Reading a nanobody interface one step at a time

The target is a NIPSNAP domain-containing protein from Alphaproteobacteria.

Target sequence: MIVDFRTYTLSVGYVPKFLELFENIGLPIQKKILGNFLAMFKHEFGNTNEIIHMWGYESFQDREKRRSECAKNEEFLAYVKEARQYIIKQEVKLLIPTPSSPILRVKS

Starting nanobody, numbered sequentially along the chain: QVQLVESGGGLVQAEGSLRLSCLVSGDVFGPYWVGWYRQAPGKQREFVARIMFFGKIEYADSVRGRFTISKDNSKKTLYLQMGSLQPEDTAVYYCRLIRFGYYWGQGTQVTVSS

Structure prediction before any mutation:
């Protein structure tokens, strides 16, 4: 399993609006195609305009296939147009769980 | 639970007009996407028009300028005003809602004769 670890920096004060948009619209669209939504976090302290969300994939090739399908999906493309107005910066890390990670026992 | 019921389809001459309605029933809390898709015989279901989460309206290029989407929140009804209809607009028209999941209506047939 690999983990796509995504950090978005949002416009000041827009975390609640973005979370509402993601949970109502973005997640249904993306979960159908990407399959394995792992978690989403916001900062309690620190960078309070950041959110962190993570997707699991079987392999880098699986991630490439699923993200390619997502990029062709007309509803996803429309969602991105609506959502990107709040996104200032995107950072992406591709991580490999270590053997003791509980995420390996739930579902990758 | 959300239910979508379309009405207003039928047979119309080319260059004619129809208004489709979609009644949205059930527990819908918070904002959502709502719109219209259509499926012609032997083709994939395609996007027609939608009202997005913050109220922006989007149209497919093939219907822009001819169709108008609107909603009446007090009546819980989505509308599609279709003008300058052509035979290629013949399809089953479906109401679509996105909120924590996907919802489809059963569809209403629109047939445009030449």
């Amino acid at each position: 399993m690999i983990v796509d670890f995504r950090t978005y920096t949002l416009s000041v004060g827009y975390v609640p609006k973005f979370l509402e948009l993601f949970e109502n619209i973005g997640l249904p669209i993306q979960k159908k195609i990407l399959g394995n939504f792992l978690a989403m976090f916001k900062h309690e302290f620190g960078n309070t305009n950041e959110i962190i969300h993570m997707w699991g994939y079987e392999s880098f090739q699986d991630r490439e296939k699923r993200r390619s399908e997502c990029a062709k999906n007309e509803e996803f493309l429309a969602y991105v147009k609506e959502a990107r107005q709040y996104i200032i910066k995107q950072e992406v890390k591709l991580l490999i769980p270590t053997p003791s990670s509980p995420i390996l026992r739930v579902k990758s | 639970q959300v239910q979508l019921v379309e009405s207003g389809g039928g047979l119309v001459q080319a260059e004619g007009s129809l208004r489709l309605s979609c009644l949205v029933s059930g527990d819908v809390f918070g904002p959502y996407w709502v719109g219209w898709y259509r499926q012609a015989p032997g083709k994939q279901r395609e996007f027609v028009a939608r009202i997005m989460f913050f109220g922006k309206i989007e149209y497919a290029d093939s219907v822009r300028g001819r169709f108008t989407i609107s909603k009446d929140n007090s009546k819980k009804t989505l509308y599609l005003q279709m003008g300058s209809l052509q035979p290629e607009d013949t399809a089953v028209y479906y109401c679509r809602l996105i909120r924590f999941g996907y919802y489809w209506g059963q569809g209403t047939q629109v047939t445009v004769s030449s």

Every structure and binding effect here is predicted by computer, and none is measured.

Do the binder replacements E58W in CDR2 and F100H in CDR3 confer improved recognition of the target? Result: No, predicted recognition worsens greatly. In the starting design, E58 forms a salt bridge with target K81, while F100 rests against target E23 and N24 and shares a backbone hydrogen bond with the latter. The variant cannot be placed reliably, so neither replacement can be singled out. The starting design remains the running best.

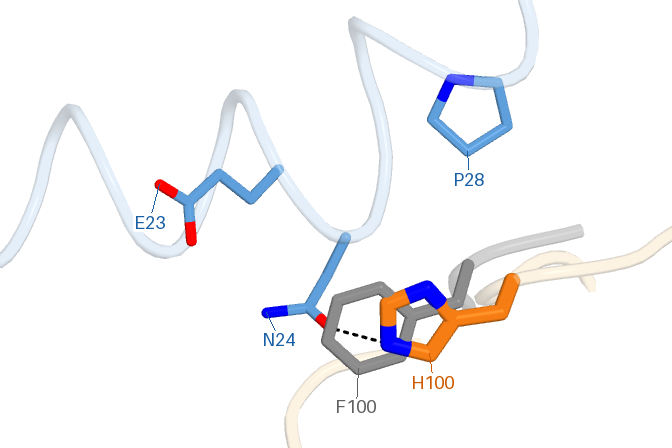
F100H near target E23, N24 and P28, with the old side chain gray, the new one orange and target residues blue. Dashes in these pictures mark polar contacts in a single prediction; the text goes by what most predictions agree on, which may be fewer bonds.

Do F54S in CDR2 and R96K in CDR3 leave binding unchanged? Result: No, predicted binding goes up. F54 lies against target L21, E82 and Y86. Serine gives up the L21 and Y86 contacts but keeps the backbone hydrogen bond to E82 and adds one from its hydroxyl. K96 preserves arginine's salt bridge with target E75. A small donor may suit the acidic E82, though this step cannot divide the credit. Both replacements enter the running best.

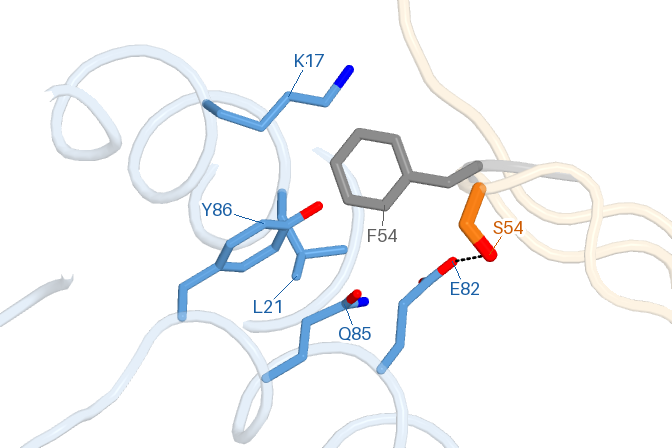
F54S beside target K17, L21, E82, Q85 and Y86.

Is R50I in CDR2 a replacement I'd regret ordering? Result: Probably; predicted binding gets much worse. R50 forms a salt bridge with target E74, which a short, uncharged isoleucine cannot supply. No dependable model of the complex emerges, suggesting that this charge pair helps anchor the binder. R50 stays.

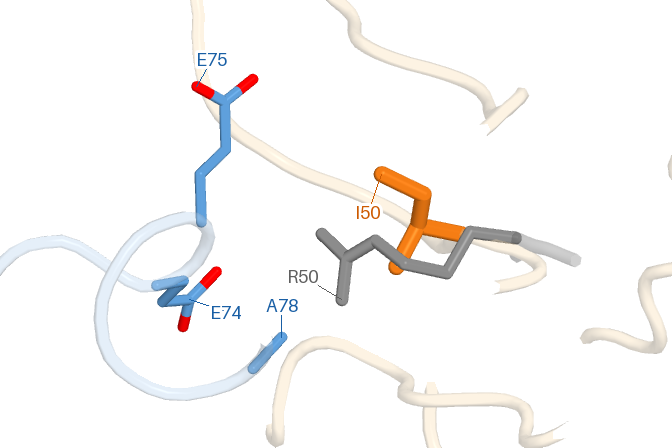
R50I with target E74, E75 and A78.

How do S54N and E58R in CDR2, together with I98T in CDR3, affect recognition? Result: Predicted recognition suffers badly, and the binder's position becomes uncertain. The step alters the serine bonded to target E82, reverses the charge facing target K81, and puts a smaller, polar residue against target I25, P28 and I29. Any of these could be costly, and none is kept.

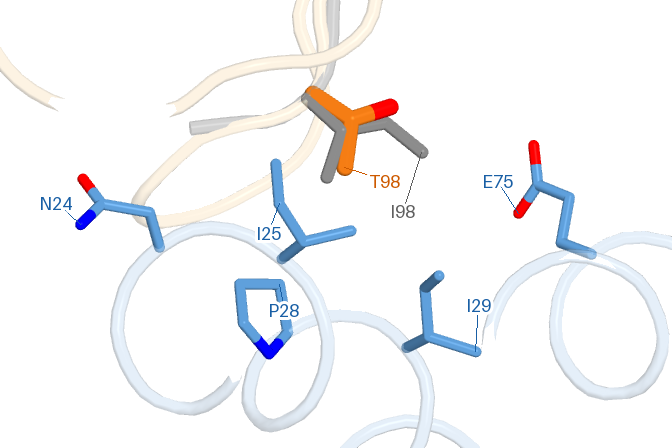
I98T, overlaid on the earlier design's pose, with target N24, I25, P28, I29 and E75.

Does S54L in CDR2 reduce the binder's affinity? Result: Yes, predicted affinity drops sharply. Leucine keeps the backbone bond to target E82 and reaches target K17, E20 and L21, but has no hydroxyl to donate. The binder shifts, and its W33 loses contact with target I25 and I29. The new contacts apparently do not repay those losses, so serine stays.

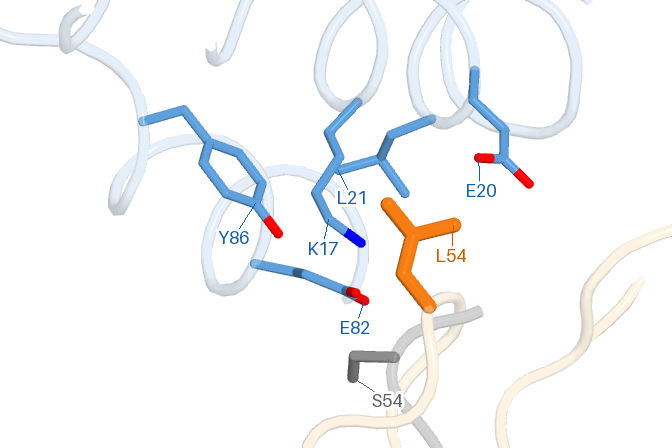
S54L among target K17, E20, L21, E82 and Y86.

Do Y32F in CDR1 and Y102R in CDR3 improve recognition? Result: No, predicted recognition worsens. Binder position 32 only grazes target I25 with either ring. Y102 lies against target P28, I29 and K32 and hydrogen-bonds to target E75. Arginine loses the I29 contact and the bond, and brings a positive charge close to K32. Repulsion is a plausible cause, though Y32F may contribute. Neither is kept.

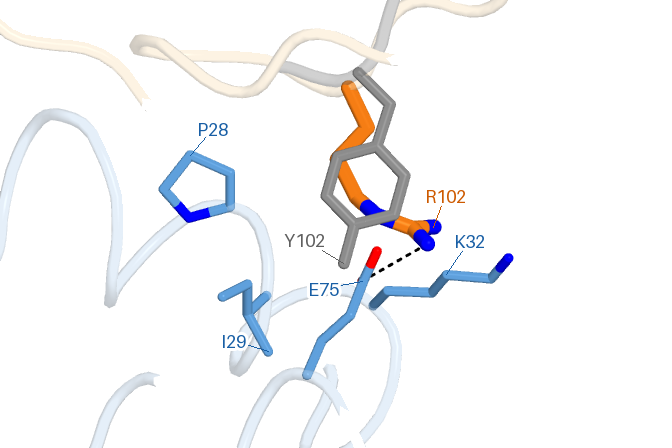
Y102R with target P28, I29, K32 and E75.

Does Y102D in CDR3 leave binding unchanged? Result: Yes, predicted binding is about the same. Aspartate trades the tyrosine's ring contacts and hydrogen bond for a salt bridge with target K32. It also sits near the like-charged target E75, and binder K96 now lies near K32. Gains and losses seem to cancel, and the running best retains tyrosine.

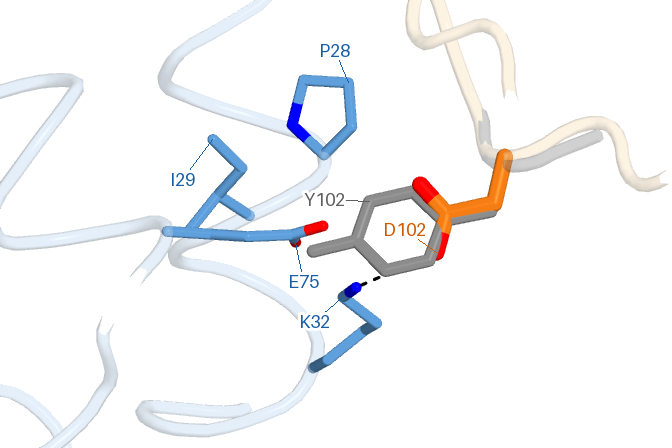
Y102D with target P28, I29, K32 and E75.

Would I regret ordering R50Q with F53K, both in CDR2? Result: Probably; predicted binding is far poorer, with no trustworthy placement of the binder. Glutamine removes the charge that pairs with target E74, while lysine replaces a ring that rests on target K17 and L21. The outcome agrees with R50I, but F53K could be harmful too. Both are dropped.

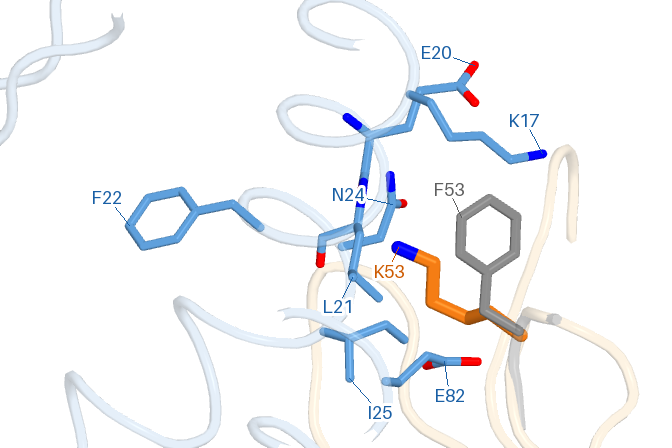
F53K, overlaid on the earlier design's pose, with target K17, E20, L21, F22, N24, I25 and E82.

What does P31G in CDR1 do to recognition of the target? Result: Predicted recognition improves. Proline simply leans against target E20 and N24, whereas glycine makes backbone hydrogen bonds to both. Binder F53 also gains contact with E20. Removing the proline ring frees a backbone NH and loosens the loop, which probably lets it settle against this polar stretch of helix. G31 joins the running best.

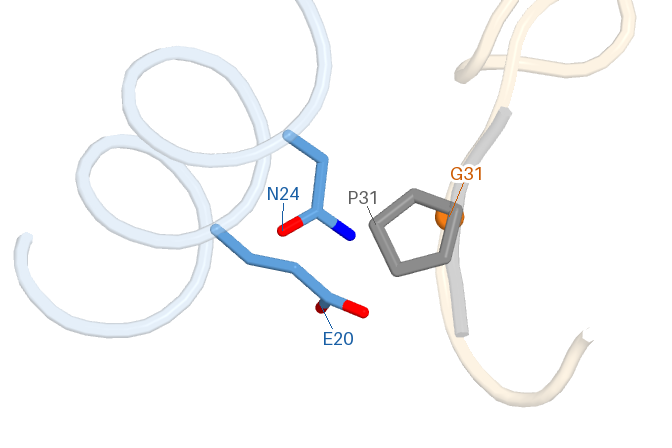
P31G next to target E20 and N24.

Does M52H in CDR2 lower affinity? Result: Yes, predicted affinity falls steeply. Methionine lies against target E82, and with histidine the complex can no longer be modelled with confidence. A rigid, polar ring may fit poorly where a slender, flexible chain sits, although that modest contact hardly explains so large a loss. M52 stays.

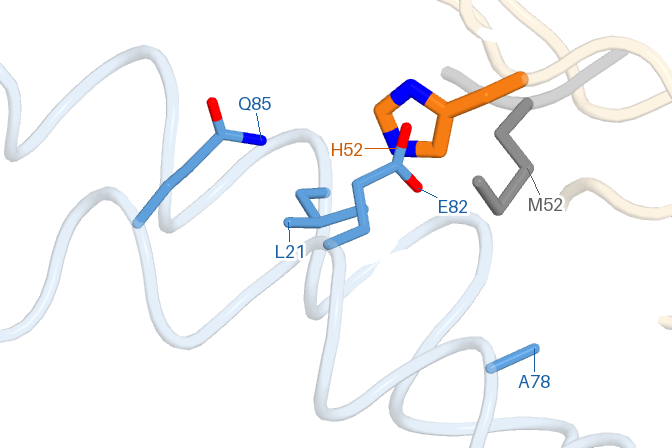
M52H, overlaid on the earlier design's pose, with target L21, A78, E82 and Q85.

Does R99K in CDR3 confer improved recognition? Result: No; predicted recognition is essentially unaffected. Both long, positive side chains rest against target N24, so arginine's guanidinium group seems to offer nothing special here. Elsewhere, binder E58 comes near the like-charged target E74. The running best is unchanged.

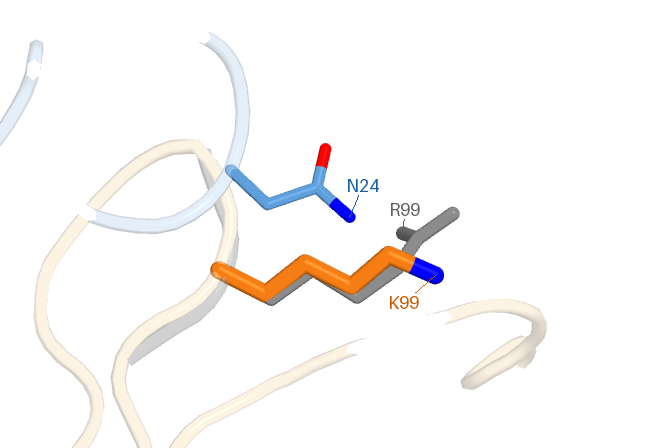
R99K beside target N24.

Does W33Y in CDR1 leave binding as it is? Result: No, predicted binding goes down a long way. Tryptophan spans target I25, I29, A78 and Y79 and hydrogen-bonds to target E82. Tyrosine keeps a bond to E82 and adds bonds to the backbone of A78 and Y79, but no longer nestles against I29 or A78. Covering this hydrophobic patch with a broad ring appears to matter more than extra hydrogen bonds. W33 stays.

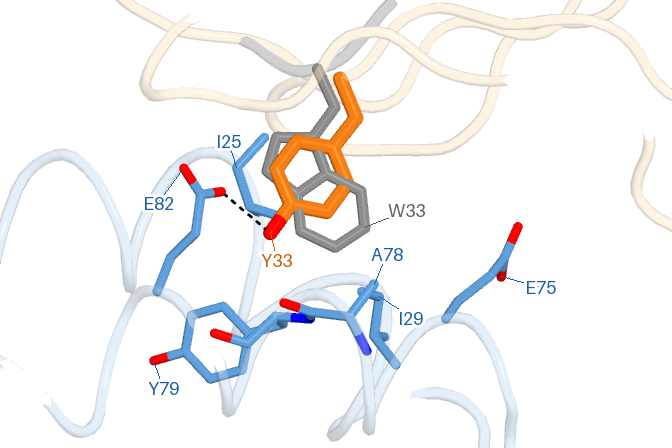
W33Y among target I25, I29, E75, A78, Y79 and E82.

Is G31N in CDR1 with M52L in CDR2 an order I'd regret? Result: Probably; predicted binding gets much worse. Asparagine still hydrogen-bonds to target E20, now through its side chain, and keeps the backbone bond to target N24. Leucine touches target E82 as methionine does. Such similar contacts leave the loss unexplained, and neither replacement is kept.

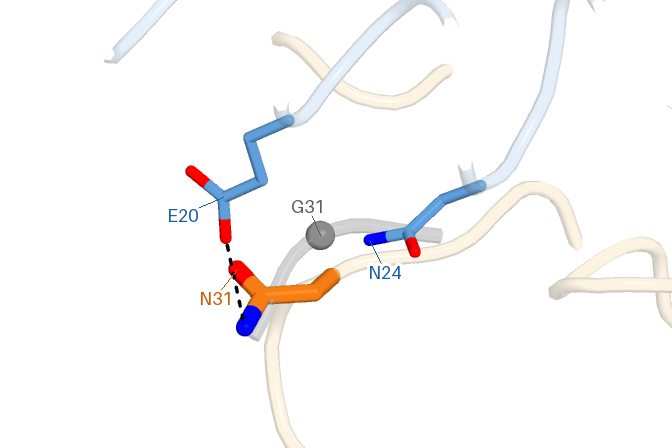
G31N next to target E20 and N24.

How does recognition respond to G31R in CDR1 and S54Y in CDR2? Result: Predicted recognition suffers. Arginine forms a salt bridge with target E20, but glycine's backbone bonds to target E20 and N24 disappear. Tyrosine reaches target K17 and bonds to its backbone, while giving up serine's side-chain bond to target E82. The close bonds of the small residues may be worth more, though the two effects cannot be separated. G31 and S54 stay.

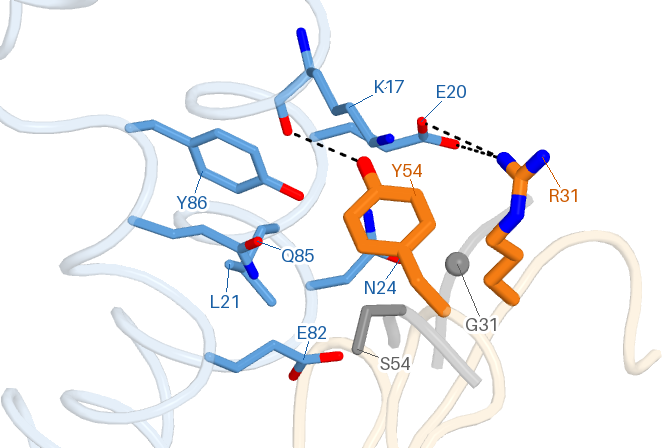
S54Y and G31R with target K17, E20, L21, N24, E82, Q85 and Y86.

Do F53H in CDR2 and Y102W in CDR3 reduce affinity? Result: Yes, predicted affinity decreases greatly. F53 contacts target K17, E20, L21 and I25 and makes a backbone bond to target E82, whereas histidine only brushes E20 and E82. Tryptophan stays against target P28 and K32 and bonds to the P28 backbone, but loses target I29 and E75. Lost hydrophobic contact at either site could be responsible. Both are discarded.

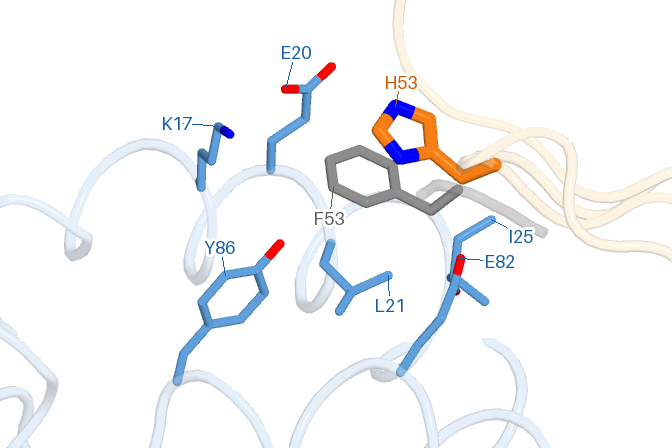
F53H with target K17, E20, L21, I25, E82 and Y86.

Does F53D in CDR2 improve recognition? Result: No, predicted recognition worsens. Aspartate makes only glancing contact with target K17 and L21, leaving the surface under the phenyl ring largely uncovered. Binder W33 loses its hydrogen bond to target E82, and binder S54 its backbone bond, although binder K56 gains a salt bridge there. F53 thus appears to support its neighbours as well as bury hydrophobic surface, and it stays.

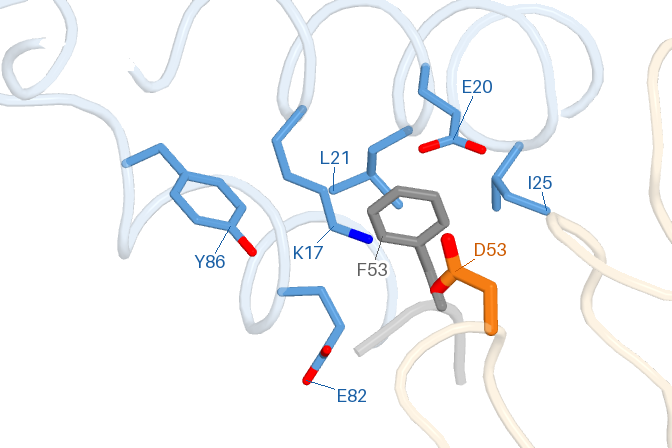
F53D with target K17, E20, L21, I25, E82 and Y86.

Do R99K, F100G and Y102D, all in CDR3, leave binding unchanged? Result: No, predicted binding goes up. K99 keeps arginine's contact with target N24. G100 sheds the ring contacts with target E23 and N24 but preserves the backbone bond to N24. D102 again swaps tyrosine's contacts for a salt bridge with target K32, while sitting near target E75. R99K and Y102D each make little difference alone in earlier steps, so the gain may come from glycine's flexibility or from the combination; F100G is never tested alone. All three are carried forward.

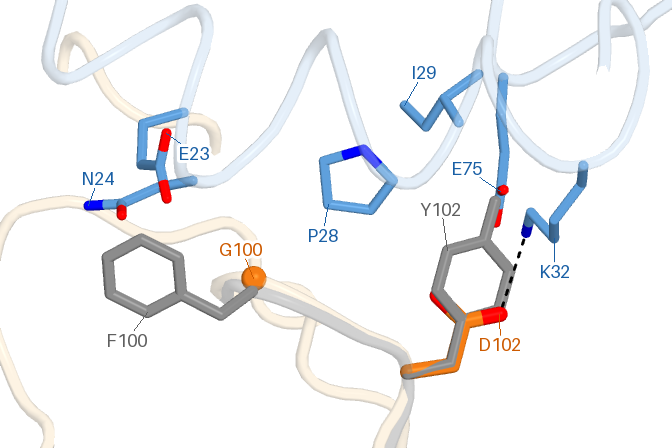
Y102D and F100G with target E23, N24, P28, I29, K32 and E75.

The overall best design carries P31G, F54S, R96K, R99K, F100G and Y102D. It is predicted to bind far better than the starting nanobody, with a confidently modelled interface.

Final sequence: QVQLVESGGGLVQAEGSLRLSCLVSGDVFGGYWVGWYRQAPGKQREFVARIMFSGKIEYADSVRGRFTISKDNSKKTLYLQMGSLQPEDTAVYYCKLIKGGDYWGQGTQVTVSS

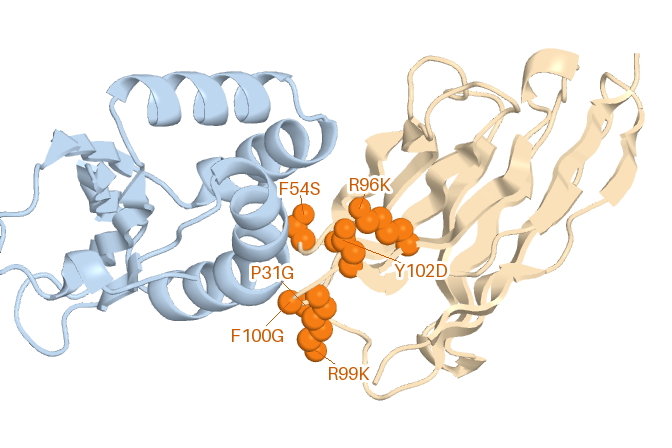
The whole final complex, with the target pale blue, the binder pale orange and side chains that differ from the start shown as orange spheres.

What does this target want from a binder? The predictions favor large hydrophobic rings against its helices: binder W33 over target I25, I29, A78 and Y79, and binder F53 over target L21 and I25, with binder I98 alongside. They favor positive charge facing the acidic residues, with binder R50 paired to target E74 and binder K96 to target E75. Around target E82, they favor a flexible methionine at binder position 52 and a small hydrogen-bond donor, serine, at 54. Glycine at binder position 31, and perhaps at 100, suits backbone bonding to target N24. Binder position 99 accepts arginine or lysine, and 102 accepts tyrosine or an aspartate paired with target K32.

The predictions argue against shrinking the ring at binder position 33, making 53 polar, removing the charge at 50, or putting histidine at 52 or leucine at 54. Less certainly, they disfavor side chains at 31 and a positive charge at 102. An added hydrogen bond or salt bridge is not expected to help when it costs the close fit already there.